# Substitutions in a minibinder against ribonuclease P protein component 1

Target sequence: MVDLIGAKVTILSYPDSSLLSKTGVIIDETYKTLVVGFDKRKVRLLKENGIYAINFKGRFFVVSGIKLVGKPEKRWM

Starting binder sequence: MNSREIRALATVLKAATEGGGESTEEGYFDVLKFFFENMGIPMSDDDIRTIARDFAKNGPNLSIEQLIKRYKKLVKLLEQ

Co-folded model of the target and the binder:
Amino acid sequence: MVDLIGAKVTILSYPDSSLLSKTGVIIDETYKTLVVGFDKRKVRLLKENGIYAINFKGRFFVVSGIKLVGKPEKRWM
Amino acid sequence: MNSREIRALATVLKAATEGGGESTEEGYFDVLKFFFENMGIPMSDDDIRTIARDFAKNGPNLSIEQLIKRYKKLVKLLEQ
């Protein structure tokens, strides 16, 4: 079981284009959302709306946020 | 590929180098395979390998703007 809190995340696709190419840290995760901290602010993202590059526990992967919907215990890395 | 997609390509390659420690053609191939699949961009394995090989050899020290310019040209050639 793997939660994503602490992971480095880079936004590759999202409807709000001001978020594209930004890198932050996942500070919280709900069933459908990620809360991501950037330099001066935090943003709640709807997981299913984006595609993300994630660096976590020495692993780097690209994932559609649709695949991240749900509880962390249902994911394998 | 449109300009938004090329920027995303450059972005994922830069992030893979900086954050994930990828340094091999095979590692970059795997990253790009997931990238193109998740972005919904059709790209053959041969074309993905061409990009991965080029980046492994020429890309890790390039800026994001240099990567955009380089891969805009390479992808355009691959699409023809």
């Amino acid at each position: 079981m793997v939660d994503l809190i602490g992971a480095k995340v880079t936004i590759l696709s999202y409807p709000d284009s001001s978020l594209l190419s930004k890198t932050g840290v996942i500070i919280d995760e709900t069933y459908k959302t990620l809360v991501v901290g950037f330099d001066k602010r935090k943003v709640r993202l709807l997981k299913e709306n984006g595609i993300y590059a994630i660096n976590f526990k020495g692993r780097f992967f690209v994932v559609s946020g649709i695949k991240l919907v749900g509880k962390p215990e249902k994911r394998w890395m | 590929m449109n300009s938004r997609e090329i920027r995303a390509l450059a972005t994922v390659l830069k992030a893979a180098t900086e954050g994930g420690g990828e340094s091999t053609e095979e590692g970059y191939f795997d990253v790009l395979k997931f990238f193109f699949e998740n972005m919904g961009i059709p790209m053959s394995d041969d074309d993905i390998r061409t990009i991965a090989r080029d980046f492994a050899k020429n890309g890790p020290n390039l800026s994001i703007e240099q990567l955009i310019k380089r891969y805009k040209k390479l992808v355009k050639l691959l699409e023809q």

The target was ribonuclease P protein component 1 from Stygiolobus, possibly a single domain of it. The 80-residue binder laid two helices across a site made mostly of strands. Its first helix met target Leu12, Ser21, Asn55 and Phe60, while its second shared Leu12 and Phe60 and extended to target Ser13, Ile51 and Val62 through Ser64.

All structures and binding effects here were computed, and only experiments could confirm them. Each variant was compared with the reference, meaning the best design up to that point.

## Leucine in place of Gly19

Binder Gly19, in the first helix, hydrogen-bonded through its backbone to target Asn55. When leucine was introduced, the prediction was much tighter binding. Leu19 kept that bond and rested against target Phe60, although binder Val12 lost its contact with the ring. The gain probably came from covering aromatic surface that glycine could not reach. This variant became the reference.

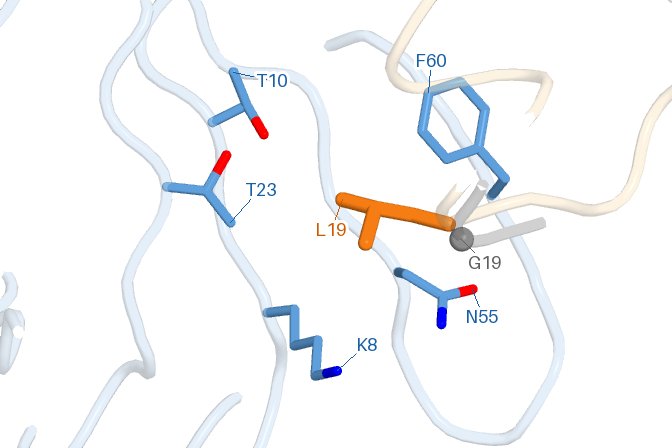
Leucine (orange) in place of binder Gly19 (gray), with target Lys8, Thr10, Thr23, Asn55 and Phe60 in blue. Throughout, dashed lines are the polar contacts of just the one model drawn; the text follows the consensus of the predictions, so the two can differ.

## Tryptophan in place of Gly20

Binder Gly20, next along the helix, only grazed target Phe60. Tryptophan here made predicted binding much weaker. No reliable bound arrangement emerged, so the cause was uncertain, but the large indole may have found no room.

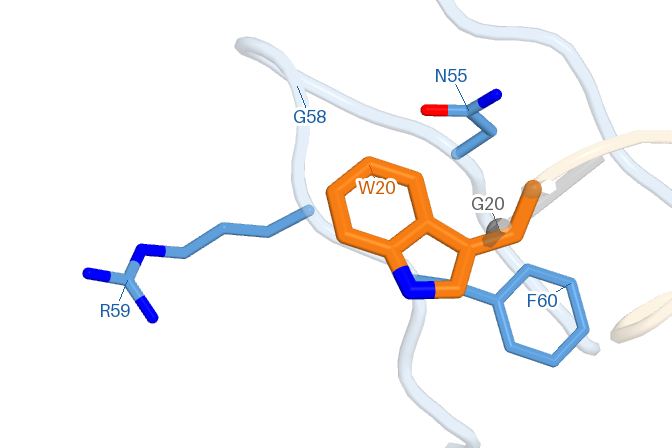
Tryptophan in place of binder Gly20, with target Asn55, Gly58, Arg59 and Phe60.

## Leucine in place of Ala16

Binder Ala16, in the first helix, lay against target Phe60. With leucine substituted, the binder was expected to bind far worse. It could not be placed on the target with confidence, perhaps because a space suited to a methyl group could not readily take leucine.

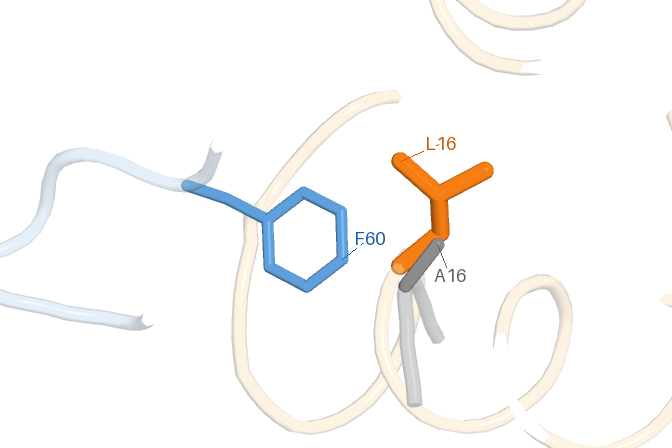
Leucine in place of binder Ala16, with target Phe60.

## Serine in place of Ala8

Binder Ala8, earlier in the same helix, touched target Leu12. Introducing serine led to looser modelled binding. Ser8 hydrogen-bonded to the backbone of target Leu12, but that bond apparently did not repay the lost nonpolar contact and the cost of taking a hydroxyl out of water.

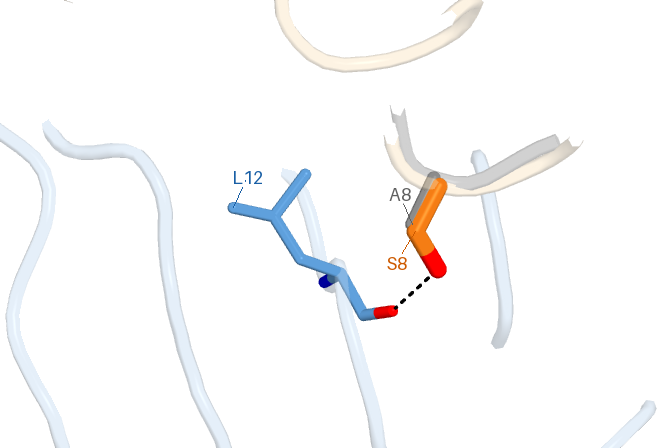
Serine in place of binder Ala8, with target Leu12.

## Methionine in place of Leu19

Binder Leu19 covered target Phe60 and made a backbone hydrogen bond to target Asn55. Methionine left predicted binding about the same. Met19 kept both interactions and added packing against target Lys8, Ile54 and Asn55, possibly offset by the cost of ordering a more flexible chain. Leucine stayed.

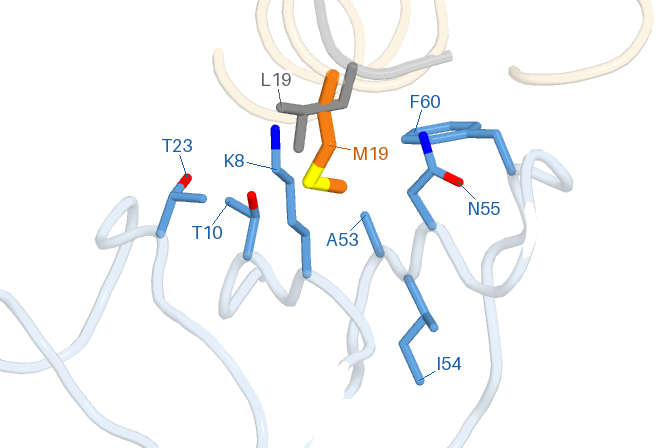
Methionine in place of binder Leu19, with target residues including Lys8, Ile54, Asn55 and Phe60.

## Valine in place of Leu19 and arginine in place of Met39

Binder Leu19 met target Asn55 and Phe60, while binder Met39, in the second helix, lay on target Ser13 and Ile51. With both substitutions, the binder was predicted to bind far worse, and no dependable complex was obtained. Valine may have been too short, or arginine's charge unwelcome beside target Ile51; the effects could not be separated.

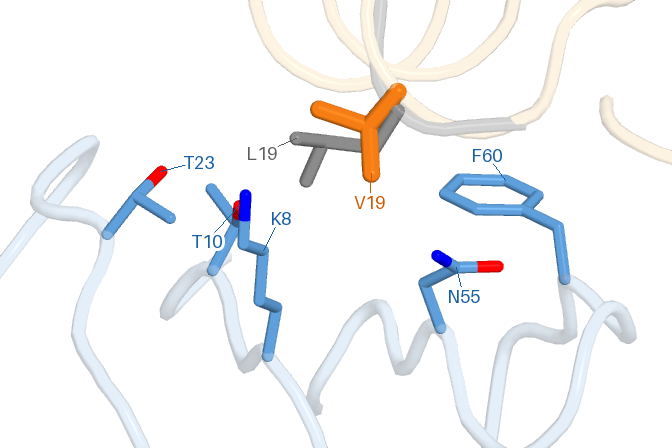
Valine in place of binder Leu19, overlaid on the earlier design's pose, with target Lys8, Thr10, Thr23, Asn55 and Phe60.

## Leucine in place of Ala15

Binder Ala15, in the first helix, sat against target Phe60. When leucine went in, computed binding became much looser. The binder's position was left uncertain, and crowding where the helix approached the target's strands was a plausible cause.

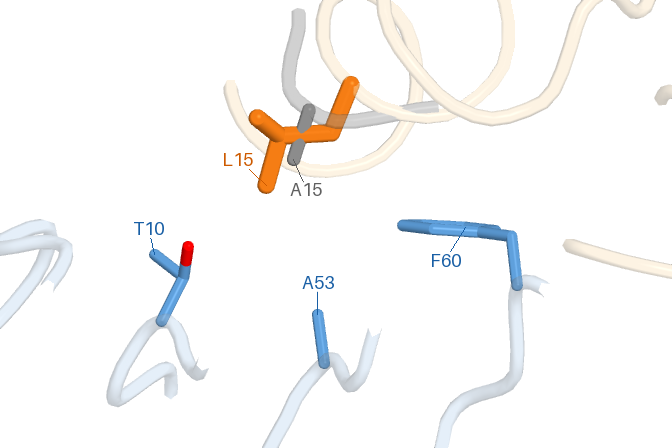
Leucine in place of binder Ala15, with target Thr10, Ala53 and Phe60.

## Leucine in place of Ile64

Binder Ile64, in the fourth helix, had no lasting contact with the target. Leucine made predicted binding stronger. Leu64 merely brushed target Ser21, too little to explain the gain, though leucine's greater preference for helices may have helped. The substitution was carried forward.

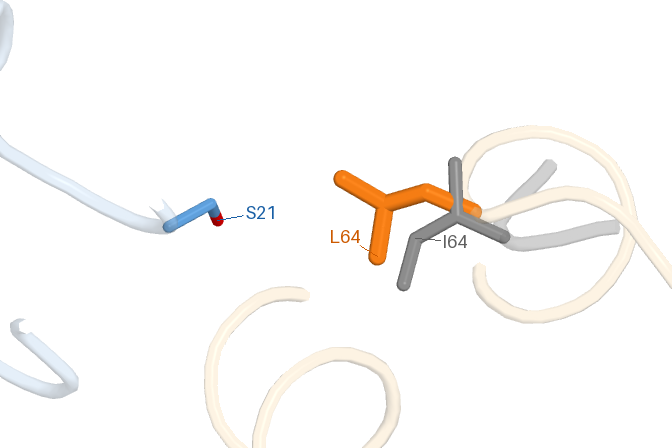
Leucine in place of binder Ile64, with target Ser21.

## Glutamine in place of Phe34 and glutamate in place of Asn38

In the binder's second helix, Phe34 skimmed target Val62. Binder Asn38 touched target Val62 and Val63 and hydrogen-bonded to the backbones of target Val62 and Ser64. With both replaced, the binder was expected to bind better.

Gln34 packed against target Val62 and took over the bond to its backbone. Glu38 retained the valine contacts and the bond to target Ser64, and formed a salt bridge with target Lys67. Elsewhere, binder Ala15 and Leu19 reached target Thr10 and Thr23 respectively, while binder Met39 left target Ser13. A better polar match along this strand probably helped, though neither substitution could be credited alone. Both entered the reference.

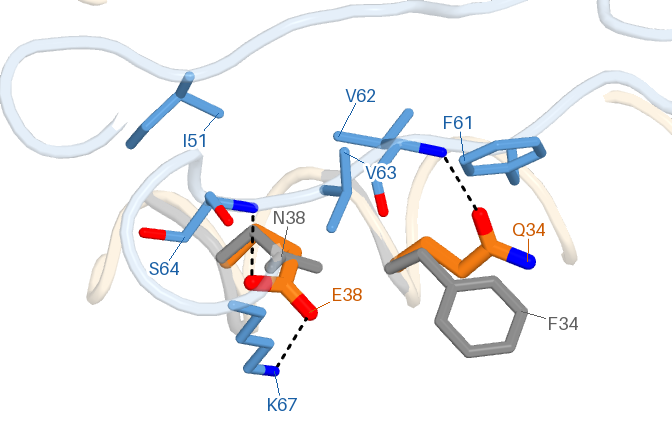
Glutamine and glutamate in place of binder Phe34 and Asn38, with target residues including Val62, Val63, Ser64 and Lys67.

## Leucine in place of Ala16 on the updated reference

Binder Ala16 still rested on target Phe60. Introducing leucine in this background gave looser predicted binding. Leu16 held the ring contact, and binder Val12 and Met39 regained target Phe60 and Ser13 respectively. These contacts did not explain the loss, which was milder than before but again suggested a preference for a small residue.

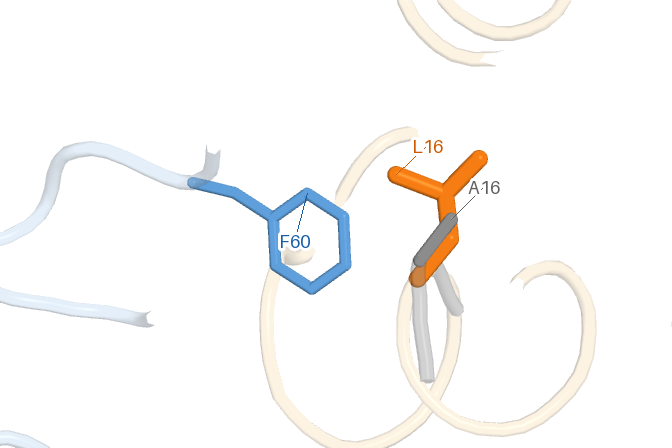
Leucine in place of binder Ala16, beside target Phe60.

## Glutamate in place of Arg7 and arginine in place of Glu38

Binder Arg7, in the first helix, lay on target Leu20 and hydrogen-bonded to target Ser21. Binder Glu38 engaged target Val62 through Ser64 and paired with target Lys67. Reversing both charges made modelled binding much weaker.

Glu7 scarcely reached the old partners, and binder Thr11 lost its bond to target Ser21, although binder Met39 recovered target Ser13. Arg38 kept the valine contacts and bonded to the target backbone at Val62 instead of Ser64, but the salt bridge was gone. A positive charge near target Lys67 was a likely liability, though it was not tested alone.

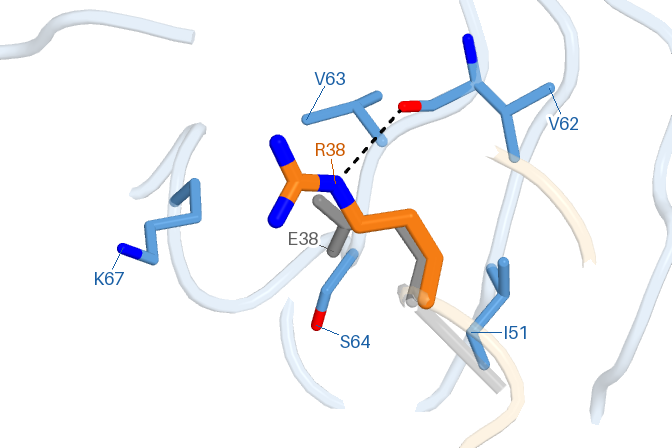
Arginine in place of binder Glu38, with target Ile51, Val62, Val63, Ser64 and Lys67.

## Glutamate in place of Gln34

Binder Gln34 leaned on target Val62 and hydrogen-bonded to its backbone. With glutamate there, the binder was predicted to bind about equally well. Glu34 kept the bond without the packing, suggesting that this packing mattered little. The reference retained glutamine.

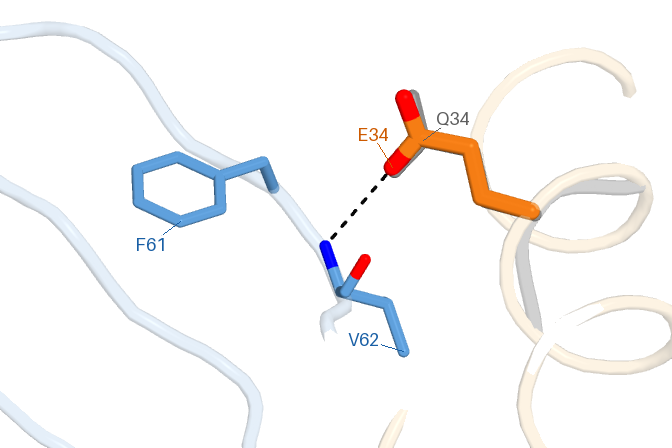
Glutamate in place of binder Gln34, with target Phe61 and Val62.

## Tyrosine in place of Arg4

Binder Arg4, near the start of the first helix, hydrogen-bonded to the backbone of target Tyr14. When tyrosine was introduced, computed binding held steady. Tyr4 preserved that bond, added one to target Ser13 and lay against target Ser13 and Leu20. Binder Ala8 meanwhile lost target Leu12, which may have cancelled any benefit. Arginine stayed.

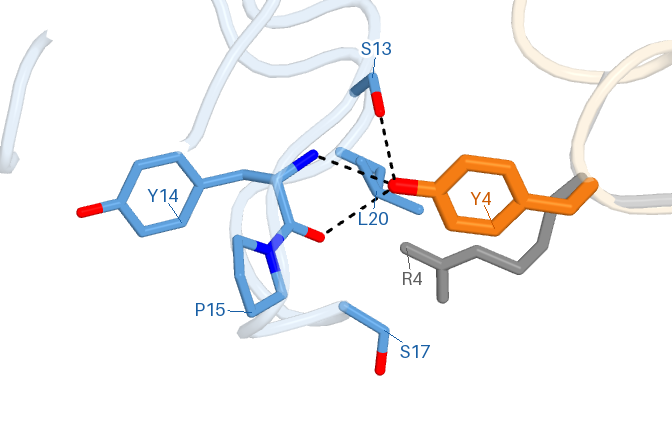
Tyrosine in place of binder Arg4, with target Ser13, Tyr14, Pro15, Ser17 and Leu20.

## Glutamate in place of Ser3 and glutamine in place of Leu19

In the binder's first helix, Ser3 had no regular target partner, while Leu19 now touched target Lys8, Thr23 and Phe60 and bonded to target Asn55. The two substitutions made predicted binding essentially no different, and neither was kept.

Glu3 also found no partner. Gln19 preserved the backbone bond, packed against target Lys8, Asn55 and Phe60, and hydrogen-bonded to target Thr10. Binder Ala15 lost that threonine, and binder Met39 regained target Ser13. The exchanges seemed to balance.

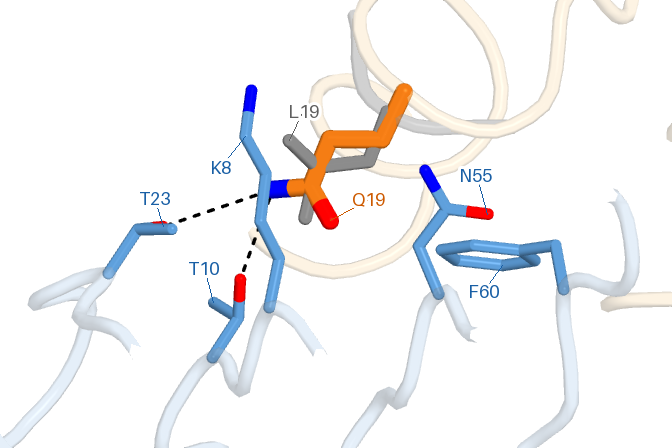
Glutamine in place of binder Leu19, with target Lys8, Thr10, Thr23, Asn55 and Phe60.

## Phenylalanine in place of Val31

Binder Val31 met target Phe60 from the second helix. With phenylalanine substituted, the binder was expected to bind far worse. Phe31 still touched the ring, and binder Phe35 and Glu38 gained packing against target Val62 and Ser64 respectively, but binder Ala8 lost target Leu12. The added bulk may have shifted the helices out of their best fit.

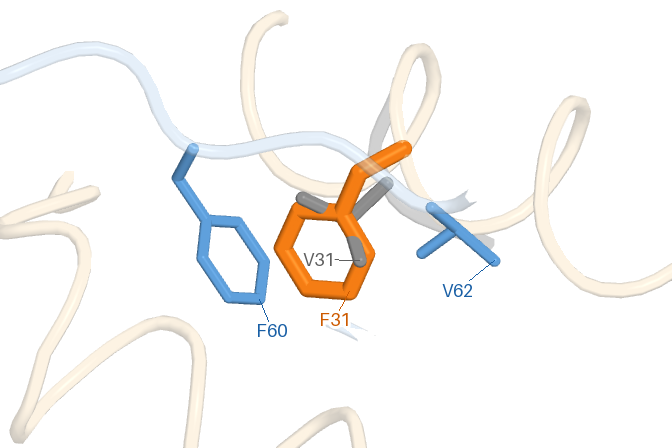
Phenylalanine in place of binder Val31, with target Phe60 and Val62.

## Isoleucine in place of Arg4 and leucine in place of Arg7

Binder Arg4 bonded to the target backbone at Tyr14, and binder Arg7 engaged target Leu20 and Ser21. Introducing both hydrophobic residues left modelled binding steady, and the reference stood.

Leu7 rested on target Leu20, which Ile4 only grazed. Both arginines' hydrogen bonds disappeared, as did the one from binder Thr11 to target Ser21, so these bonds appeared dispensable. That pointed toward Arg38 as the trouble in the earlier charge reversal, without clearing Glu7.

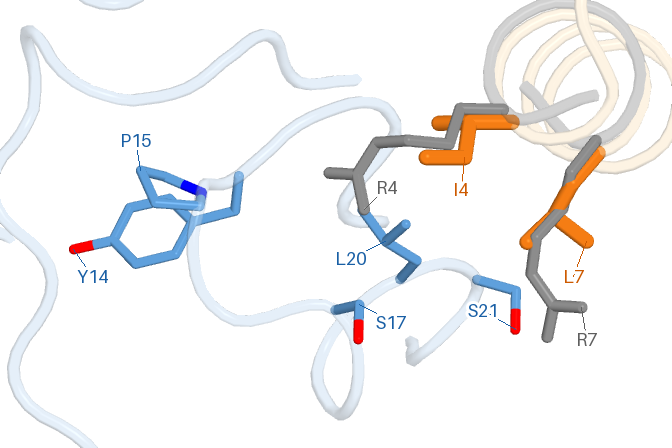
Isoleucine and leucine in place of binder Arg4 and Arg7, with target Tyr14, Pro15, Ser17, Leu20 and Ser21.

## Glutamine in place of Leu19

Binder Leu19, in contact with target Lys8, Thr23, Asn55 and Phe60, was this time replaced alone. Glutamine made no appreciable difference to predicted binding. Gln19 again covered target Phe60 and bonded to target Asn55 and Thr10, while binder Ala15 lost the threonine. Reaching the ring seemed to matter more than being wholly nonpolar. Leucine was retained.

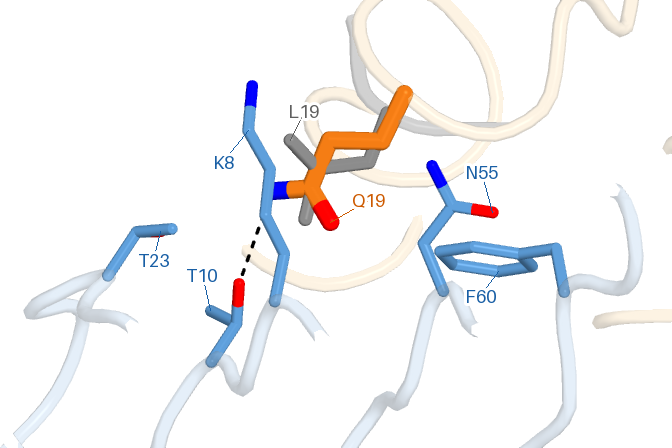
Glutamine in place of binder Leu19, among target Lys8, Thr10, Thr23, Asn55 and Phe60.

## Aspartate in place of Ser23 and lysine in place of Pro42

Binder Ser23 and Pro42 lay in loops without persistent target contacts. With both substituted, the binder was computed to bind about as well as before. Neither new residue engaged the target, which probably explained the result, and neither was adopted.

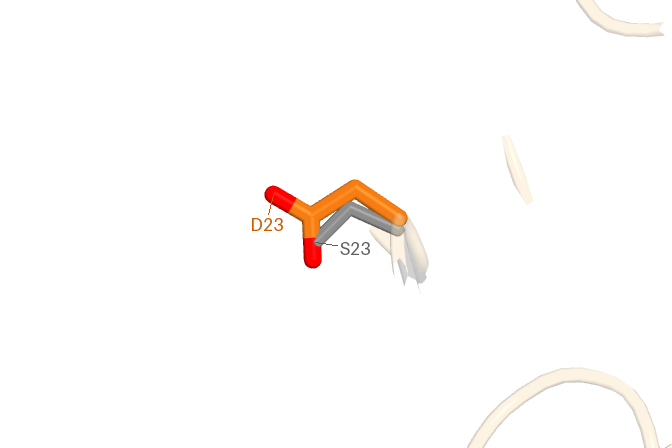
Aspartate in place of binder Ser23, with no target residue near enough to draw.

## Valine in place of Ala16 and tryptophan in place of Gln34

Binder Ala16 touched target Phe60, and binder Gln34 packed against and bonded to target Val62. When valine and tryptophan went in, the prediction was much looser binding. Both kept those interactions and Trp34 added target Phe61, so the contacts offered no clear explanation. Crowding at binder position 16 would fit the leucine variants, but tryptophan could also have contributed.

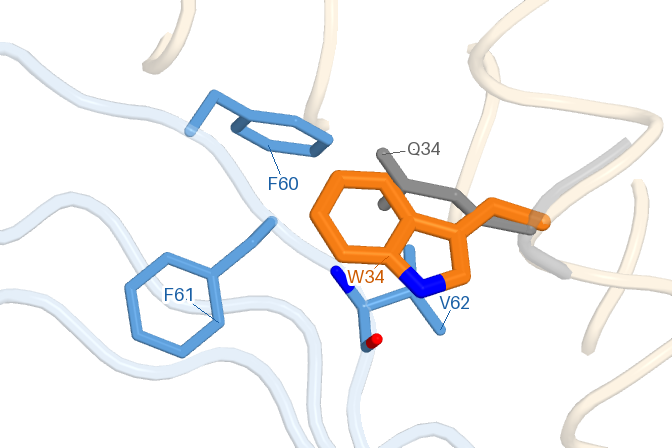
Tryptophan in place of binder Gln34, with target Phe60, Phe61 and Val62.

## The design with Leu19, Gln34, Glu38 and Leu64

The best design carried leucine in place of Gly19, glutamine in place of Phe34, glutamate in place of Asn38 and leucine in place of Ile64. It was predicted to bind far better than the start, with a confidently modelled interface.

Its sequence: MNSREIRALATVLKAATELGGESTEEGYFDVLKQFFEEMGIPMSDDDIRTIARDFAKNGPNLSLEQLIKRYKKLVKLLEQ

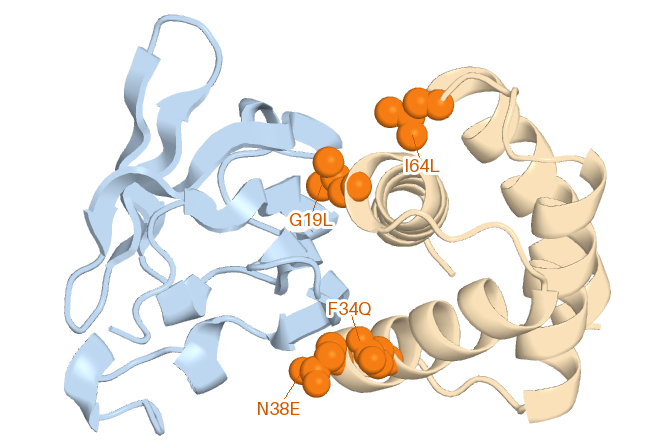
The whole final complex, with the target pale blue, the binder pale orange and side chains that differ from the start as orange spheres.

## What the predictions favored

The predictions favored a close nonpolar fit around two target residues. Binder Ala15, Ala16, Leu19 and Val31 surrounded target Phe60, while binder Ala8, Thr11, Val12 and Phe35 covered target Leu12. Binder position 19 called for a side chain able to reach the ring, with leucine, methionine and glutamine serving about equally. Positions 8, 15 and 16 did best with alanine, and position 31 with valine, among the residues tried.

Along target Val62 through Ser64, the favored pairing was glutamine or glutamate at binder position 34 with glutamate at 38, bonding to the target backbone and complementing target Lys67. Leucine was preferred at binder position 64 for unclear reasons, whereas binder positions 4 and 7 and the tested loop sites tolerated change without benefit.

The changes to avoid were extra bulk at binder positions 15, 16, 20 and 31, serine at 8 and, less certainly, arginine at 38 or 39, each tested only alongside another substitution. Additional contacts alone were a poor guide to stronger predicted binding.